# Reading a binding site one mutation at a time: a three-helix face against a monooxygenase

A tyrosine is the landmark of this site. It sits on a target helix with a glutamate right beside it, so a large aromatic ring and a negative charge share one small patch. A methionine, a threonine and a histidine follow along the same stretch, and then comes a turn containing a glycine. A binder here has to suit greasy, polar and charged surface at once.

The target is an antibiotic biosynthesis monooxygenase from Micromonospora; the sequence shown may be one domain of it. The binder is a small protein of 93 residues.

Target sequence: MDPSLTGTPPVEVIEMSFVQVVEYQTDRPAEMRRLSEEWTREHPSPGPARVTLAEDRDRPGHFVLVAEFDSYEQAMTHSGRPETGEYAERMRQLATGEPRYVNLEVTHRQM

Starting binder sequence: MEEQLEELRREFAELGKELFAQGLFFFYQNVMASLRRLKRLAKKKKKNPKGEEKFRSEVRLVLLALQAFQQNNPGAPEQELRRVMRKLEELLQ

Predicted starting complex, target first:
Amino acid sequence: MDPSLTGTPPVEVIEMSFVQVVEYQTDRPAEMRRLSEEWTREHPSPGPARVTLAEDRDRPGHFVLVAEFDSYEQAMTHSGRPETGEYAERMRQLATGEPRYVNLEVTHRQM
Amino acid sequence: MEEQLEELRREFAELGKELFAQGLFFFYQNVMASLRRLKRLAKKKKKNPKGEEKFRSEVRLVLLALQAFQQNNPGAPEQELRRVMRKLEELLQ
């Protein structure tokens, strides 16, 4: 099998139209990471296309989860599933204080 | 329109107590965010047709989300959700 047969990207870039950012604090970052890995693995579709966890370099203990979806409709549907609710409750138990949510419509993406 | 949307927000927030008890935190947050957006879009729809289309699109999105939620969560408060959905449908009339 020749890897060069994967081809070039399509003329139109695939658009990730909705991004949800969750800002949170935790004393248990390793547990939060494992939970996120479980969530991504158990919800491959329709779920977020990509999940990124990052710690704020300037504020230790402060983290950002970035979930990318193909559409807001898919994100809404995903969030209403019982499995998603179970993981959301576990996230809330691991977080200190209330997480903050930022809902973003993608206006531009450049790779 | 603003009064109808505020009443709708209050009704869904009351459901939020039950949703949190079931761990449905993300769904609650997403619907509340959409209802806040509807209030902003309602102000814009009086200004131009683009605002009207955005408002109606958001209403339909929330309706679809609530319908899917009911199908996936048979223990959910059915009558309260149907009342919220009926009020959303009225916004499209």

The landmark is Tyr72 of the target, its neighbor is Glu73, and the glycine is Gly80. The binder meets them with its second and third helices and the loop that follows. Nothing here has been tested in the laboratory: the structures and the effects on binding are all computed.

Each design below changes the parent sequence, meaning the best one so far. Try to answer each question before reading on.

## Phe26 to Tyr and Asn72 to Trp

Phe26, on the binder's second helix, lies against the target's Ser79, Ala88 and Tyr101. Asn72, at the end of the third helix, only grazes Gly80, Arg81 and Pro82. Tell me plainly whether Phe26 to Tyr with Asn72 to Trp helps or harms the binder's predicted binding.

Helps. The predicted gain is plain, and both mutations enter the parent sequence. Tyr26 keeps its neighbors, adds Thr84 and hydrogen-bonds to Gln20, while Trp72 rests on Arg81 and Pro82. Asn30 loses hydrogen bonds to Tyr72 and Ser79. The added hydroxyl and the larger ring probably outweigh that, but their shares can't be separated.

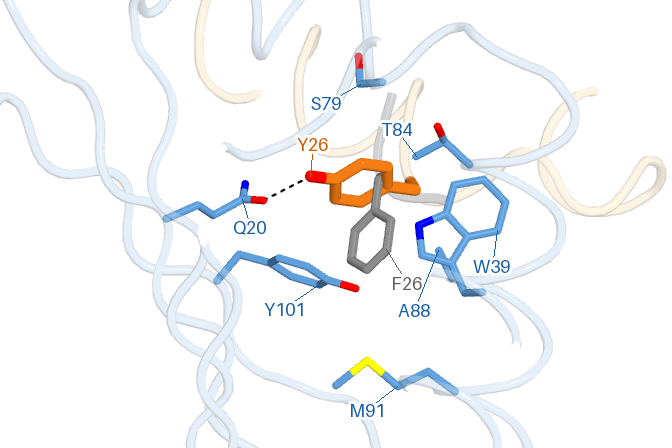
Phe26 to Tyr, with the old side chain in gray, the new one in orange and target residues including Gln20, Ser79, Ala88 and Tyr101 in blue. Here and below, any dashes link polar atoms that lie close in one sampled model; some don't hold up in repeat predictions, and the text doesn't count them.

## Phe25 to Ala, Phe27 to Leu and Leu61 to Met

Phe25 lies against the target's Ala88, Glu89, Arg92 and Tyr101, and Phe27 against Ser79 and Gly80. From the third helix, Leu61 covers Tyr72, Glu73 and Met76. Does changing all three reduce predicted binding to the target?

Yes, by a large margin, so the parent sequence stands. The model no longer settles on a way for the two proteins to dock, which leaves no new contacts to read. Two aromatic rings are gone, and that lost surface is a likely cause, though the three mutations can't be told apart.

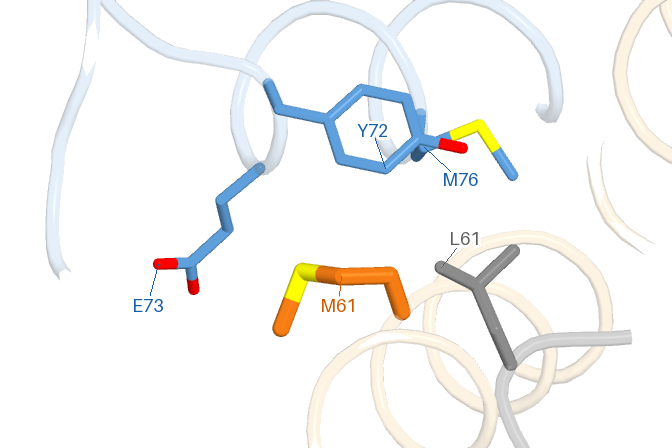
Leu61 to Met, beside the target's Tyr72, Glu73 and Met76.

## Leu61 to Phe and Phe69 to Met

Leu61 again starts on Tyr72, Glu73 and Met76. Phe69, further along the same helix, touches the target's Gly80. True or false: Leu61 to Phe with Phe69 to Met strengthens predicted binding.

False; binding is predicted to be weaker, and neither mutation is kept. Phe61 holds on to Glu73 alone, while Met69 still reaches Gly80. Asn30 gains a hydrogen bond to Ser79, which evidently isn't enough. The bulkier ring may fit poorly at position 61, but the paired change leaves that unproven.

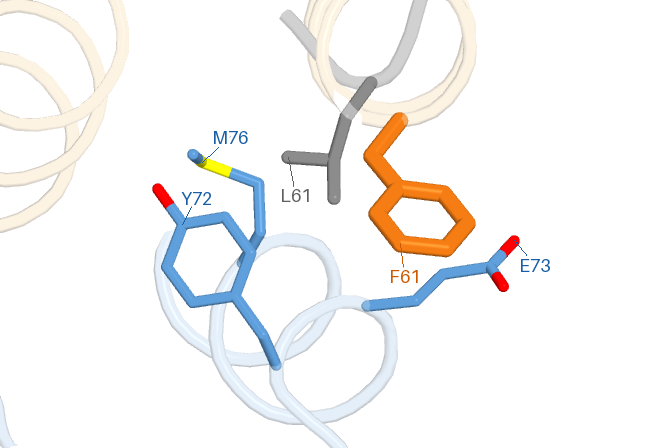
Leu61 to Phe, beside the target's Tyr72, Glu73 and Met76.

## Phe69 to His

Here Phe69 changes alone. Its one target contact is Gly80. Which direction does predicted binding move with Phe69 to His?

Downward, and far. The parent sequence is unchanged. The model finds no docking it trusts, so the fate of the Gly80 contact is unknown. Histidine is smaller and more polar than phenylalanine, and this position probably needs the greasier ring.

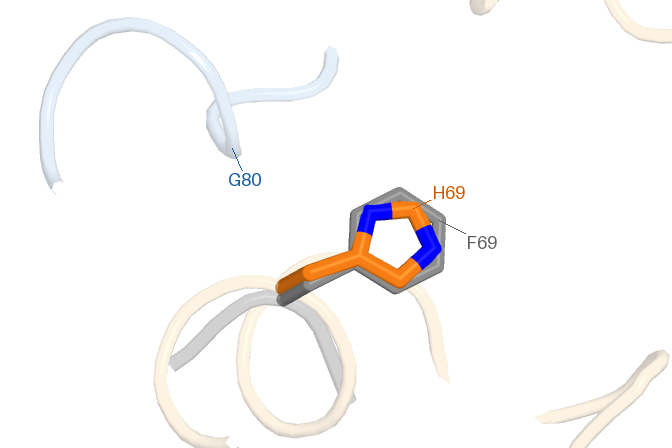
Phe69 to His, beside the target's Gly80.

## Glu58 to Arg

Glu58, on the third helix, makes only slight contact with Tyr72 of the target. Tell me plainly whether Glu58 to Arg helps or harms predicted binding.

Harms, and severely. The parent sequence keeps its glutamate. With arginine the predicted complex loses its definition, and the slight contact seen before doesn't explain so large a drop. The mutation swaps a negative charge for a positive one on a longer side chain, which may be what this spot can't accept.

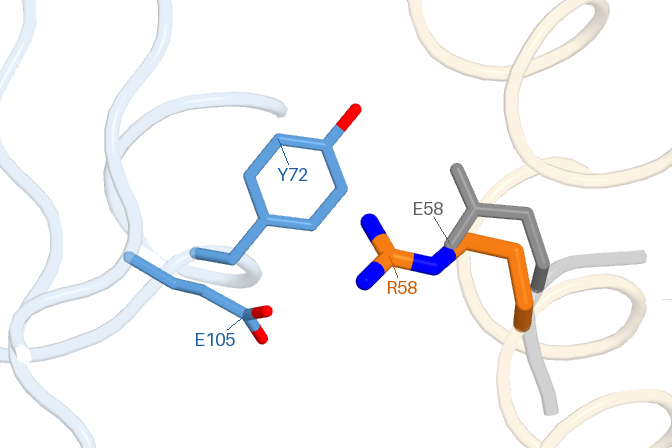
Glu58 to Arg, with the target's Tyr72 and Glu105 drawn.

## Phe27 to Ser and Asn30 to Thr

Phe27 covers Ser79 and Gly80. Asn30, one turn along the same helix, hydrogen-bonds to the target's Gln20 and touches Met76 and Ser79. Does changing both reduce predicted binding?

Yes, it falls a long way, and the parent sequence stays as it was. Again the model offers no dependable arrangement to inspect. Serine is far too small to replace a phenylalanine ring, a likely part of the problem; the share due to Thr30 is unknown.

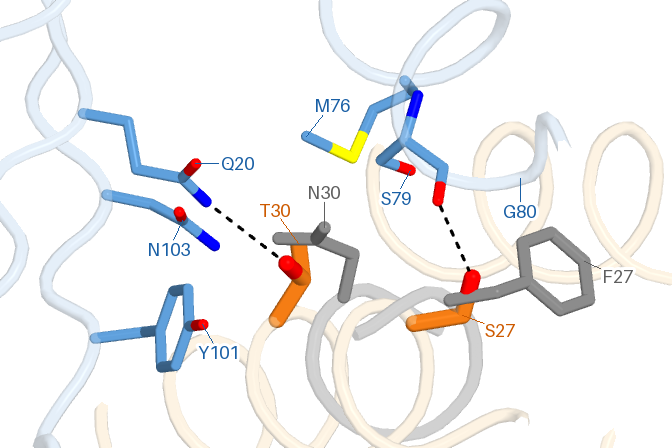
Phe27 to Ser and Asn30 to Thr, near target residues including Gln20, Met76, Ser79 and Gly80.

## Phe27 to Gln, Val31 to Leu and Glu58 to Met

Phe27 sits on Ser79 and Gly80 as before. Val31 just reaches Met76, and Glu58 just reaches Tyr72. True or false: these three mutations together strengthen predicted binding.

False; binding is predicted to be much weaker, and nothing is carried forward. No reliable docked structure emerges. Glutamine puts a polar chain where a ring had been, and methionine removes a negative charge. Either could contribute, and this design can't say which does.

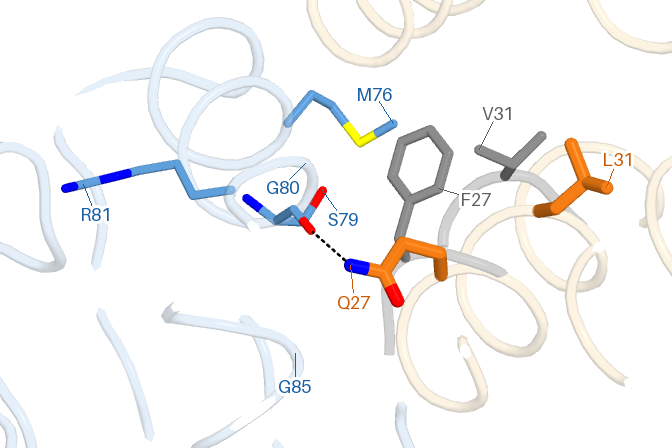
Phe27 to Gln and Val31 to Leu, near target residues including Met76, Ser79 and Gly80.

## Tyr26 to Thr, Ala65 to Phe and Phe69 to His

Tyr26 hydrogen-bonds to Gln20 and also meets Ser79, Thr84, Ala88 and Tyr101. Ala65 touches Met76, and Phe69 touches Gly80. Which direction does predicted binding move when all three change?

Downward, by a large amount, so the parent sequence remains. The model can't place this variant with confidence. Phe69 to His had already done as much harm alone, so the result says little about Thr26 or Phe65.

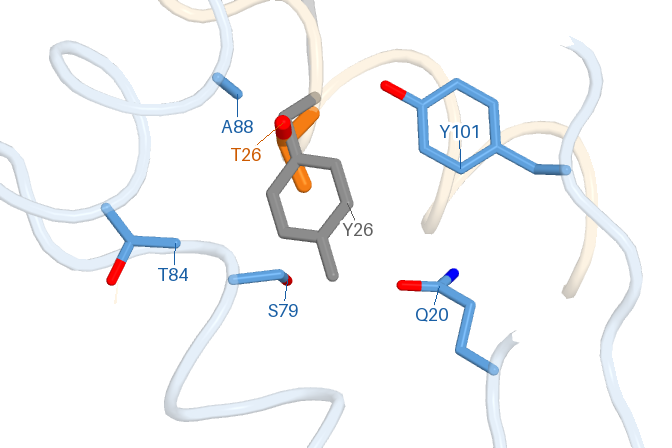
Tyr26 to Thr, laid onto the earlier design's pose, near target residues including Gln20, Ser79, Ala88 and Tyr101.

## Leu61 to Thr

Leu61 lies on Tyr72, Glu73 and Met76, the landmark patch. Tell me plainly whether Leu61 to Thr helps or harms predicted binding.

Helps, and by a wide margin. Threonine joins the parent sequence. It touches the same three target residues as leucine did. Nearby, Glu58 now lies against Tyr72, while Ser34 gives up its hydrogen bond to that tyrosine. These modest shifts don't explain the size of the predicted gain.

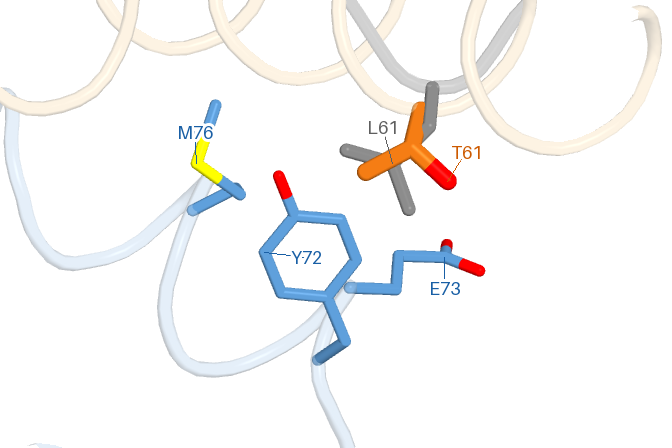
Leu61 to Thr, beside the target's Tyr72, Glu73 and Met76.

## Arg37 to Leu and Glu58 to Gln

Arg37, toward the end of the second helix, has only a faint contact with Tyr72. Glu58 now both hydrogen-bonds to Tyr72 and lies against it. Does changing the pair reduce predicted binding?

Yes, it reduces it, and the parent sequence holds. Gln58 keeps both kinds of contact with Tyr72, but Leu37 has no lasting hold on the target. Ser34 gains a hydrogen bond to Tyr72, and Lys54 a salt bridge with Glu105. The contacts therefore don't account for the loss, and the two mutations can't be separated.

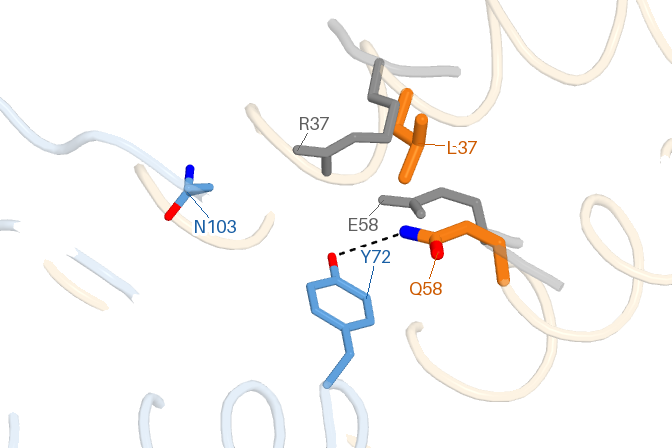
Arg37 to Leu and Glu58 to Gln, with the target's Tyr72 and Asn103 drawn.

## Ala33 to Gln, Phe69 to Asn and Asn73 to Leu

Ala33 brushes the target's Asn103, and Phe69 covers Gly80. In the loop after the third helix, the side chain of Asn73 hydrogen-bonds to the backbone of Gly80. True or false: this trio strengthens predicted binding.

False; binding is predicted to be far weaker. The parent sequence carries on without these mutations. The docked arrangement is too uncertain to read. Two of the changes bear on Gly80: asparagine removes a ring, and leucine's side chain can't hydrogen-bond. Either loss may matter.

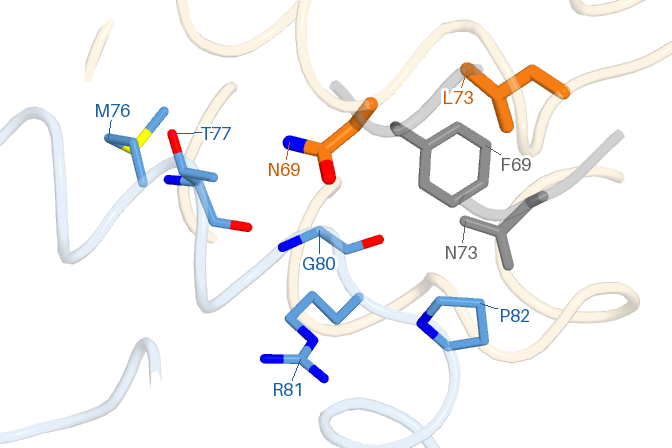
Phe69 to Asn and Asn73 to Leu, near target residues including Gly80, Arg81 and Pro82.

## Phe25 to Ala and Thr61 to Lys

Phe25 spans Ala88, Glu89, Arg92 and Tyr101. Thr61 meets Tyr72, Glu73 and Met76. Which direction does predicted binding move with both changed?

Downward, a long way, and the parent sequence is kept. This time the contacts can be read. Ala25 has only a trace of contact with Arg92. Lys61 forms a salt bridge with Glu73 but leaves Tyr72 and Met76, and Glu58 loses Tyr72 as well. The new charge pairing probably can't repay so much lost surface.

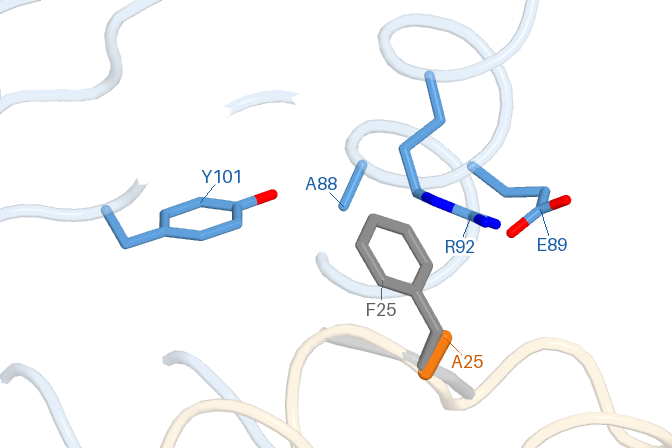
Phe25 to Ala, near the target's Ala88, Glu89, Arg92 and Tyr101.

## Phe27 to Tyr

Phe27 sits against Ser79 and Gly80, and this time it changes alone, by a single hydroxyl. Tell me plainly whether Phe27 to Tyr helps or harms predicted binding.

Harms, plainly though not drastically. The parent sequence keeps phenylalanine. Tyr27 touches the same two residues, and Ser34 even gains a hydrogen bond to Tyr72. The added hydroxyl has no recorded partner on the target, so its polarity may be a cost here.

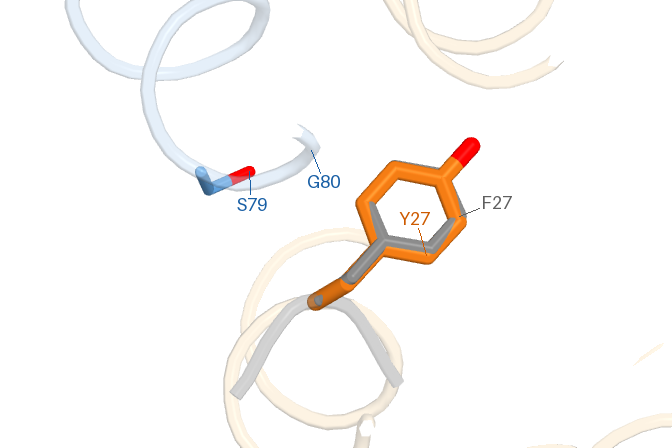
Phe27 to Tyr, beside the target's Ser79 and Gly80.

## Glu90 to Ala

Glu90 lies on the fourth helix and has no lasting contact with the target. Does Glu90 to Ala reduce predicted binding?

No, binding is predicted to hold about level. With nothing gained, the parent sequence stays as it is. Ala90 doesn't touch the target either, which fits a position outside the interface.

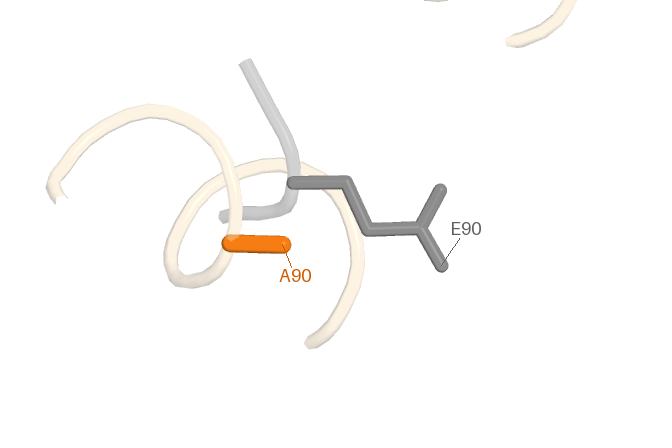
Glu90 to Ala, where no target residue is close enough to be drawn.

## Phe25 to Tyr and Phe27 to Tyr

Phe25 touches Ala88, Glu89, Arg92 and Tyr101; Phe27 touches Ser79 and Gly80. True or false: turning both into tyrosine strengthens predicted binding.

False; binding is predicted to weaken, and the parent sequence keeps both phenylalanines. Tyr25 gains a hydrogen bond to Glu98 but holds only Arg92 of its former neighbors. Tyr27 keeps its two contacts. Since Tyr27 alone was already predicted to weaken binding, any cost of Tyr25 is uncertain.

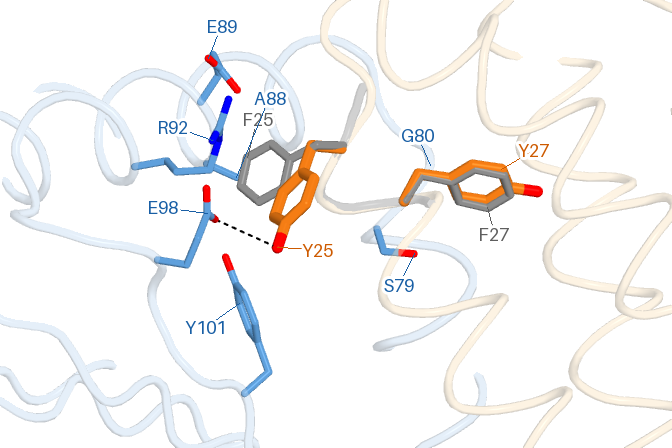
Phe25 to Tyr and Phe27 to Tyr, near target residues including Ser79, Gly80, Arg92 and Glu98.

## Gln29 to Ile, Thr61 to Ile and Asn73 to His

Gln29 lies against Tyr101. Thr61 covers Tyr72, Glu73 and Met76, and the side chain of Asn73 hydrogen-bonds to the backbone of Gly80. Which direction does predicted binding move with all three changed?

Upward, plainly, and all three enter the parent sequence. Ile29 and Ile61 keep the contacts of the residues they replace. His73 keeps the hydrogen bond to Gly80 and adds contact with Pro82. Extra greasy surface at 29 and 61 may help, but no single mutation can claim the gain.

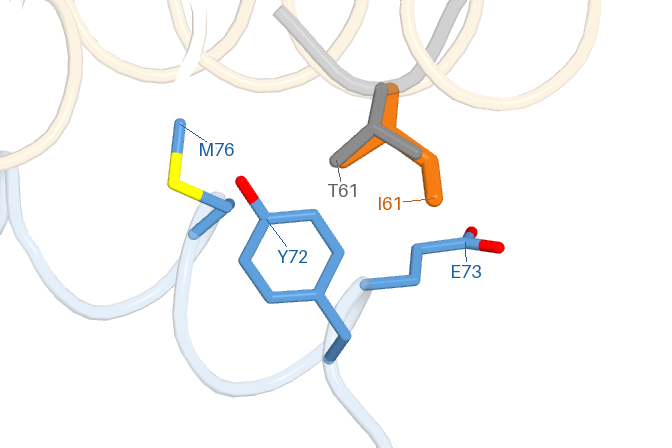
Thr61 to Ile, beside the target's Tyr72, Glu73 and Met76.

## Ser34 to Ala and Arg37 to Tyr

Ser34 has slight contact with Tyr72 and Met76, and Arg37 now has no steady partner. Tell me plainly whether changing both helps or harms predicted binding.

Helps, by a plain margin, and both mutations are carried forward. Ala34 keeps the same light contacts, while Tyr37 hydrogen-bonds to Glu105. Elsewhere, Asn30 gains a hydrogen bond to Asn103, Lys54 a salt bridge with Glu105, and Ser57 a contact with Val13. The new polar links probably contribute, though the pair was never split.

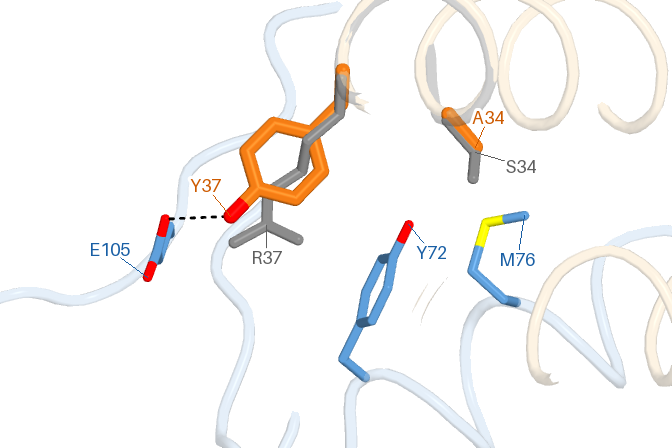
Ser34 to Ala and Arg37 to Tyr, with the old binder laid onto the new pose near the target's Tyr72, Met76 and Glu105.

## Phe27 to Leu and Leu64 to Gln

Phe27 is still on Ser79 and Gly80. Leu64, on the third helix, lies against Glu73 and Thr77. Does changing both reduce predicted binding?

Yes, it drops sharply, and the parent sequence is retained. Leu27 keeps both contacts, but Gln64 has only a light touch on Glu73, and Ser57 lets go of Val13 and Ile14. Phe69 regains Gly80. Losing a ring at 27 and greasy surface at 64 may both count.

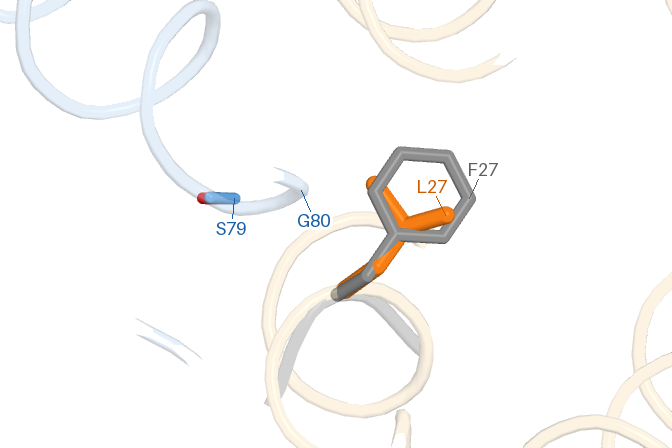
Phe27 to Leu, beside the target's Ser79 and Gly80.

## The best sequence

The best design is the one that took up Ala34 and Tyr37. It also carries Tyr26, Ile29, Ile61, Trp72 and His73, and its predicted binding is far stronger than that of the starting design.

Final binder sequence: MEEQLEELRREFAELGKELFAQGLFYFYINVMAALRYLKRLAKKKKKNPKGEEKFRSEVRIVLLALQAFQQWHPGAPEQELRRVMRKLEELLQ

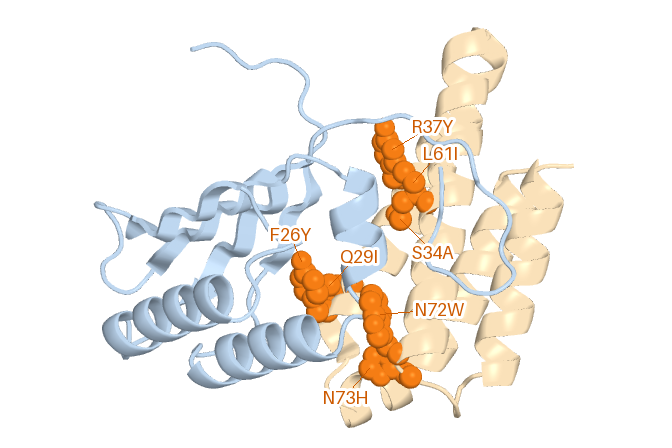
The whole final complex, with the target in pale blue, the binder in pale orange and the side chains that differ from the start as orange spheres.

## What this target wants from a binder

The predictions favor a binder that lays aromatic rings on the second helix. Position 27 needs phenylalanine against Ser79 and Gly80: tyrosine alone costs binding, and leucine, serine and glutamine appear only in designs that fall far. Position 25 also seems to want phenylalanine, near Ala88 and Arg92, though its replacements never came alone. Tyrosine suits position 26, where it can reach Gln20, but it arrived together with Trp72.

On the third helix, position 61 faces Tyr72, Glu73 and Met76. Threonine beats leucine there on its own, and isoleucine does well in company. Phenylalanine, methionine and lysine appear only in losing groups. Keep Phe69, since histidine alone is ruinous in the predictions. Keep Glu58 beside Tyr72 too, since arginine alone is equally damaging. Leu64 is probably worth keeping.

At the edges, a side chain at 73 that can hydrogen-bond to the backbone of Gly80 looks useful, with a broad ring at 72 over Arg81 and Pro82. Tyrosine at 37 offers Glu105 a hydrogen bond. These edge gains came in groups, so they remain tentative.

What to avoid is shrinking the rings at 25 and 27, adding polarity at 27 or 69, and reversing the charge at 58. A new hydrogen bond or salt bridge is no guarantee either: several designs gained one and were still predicted to bind less well.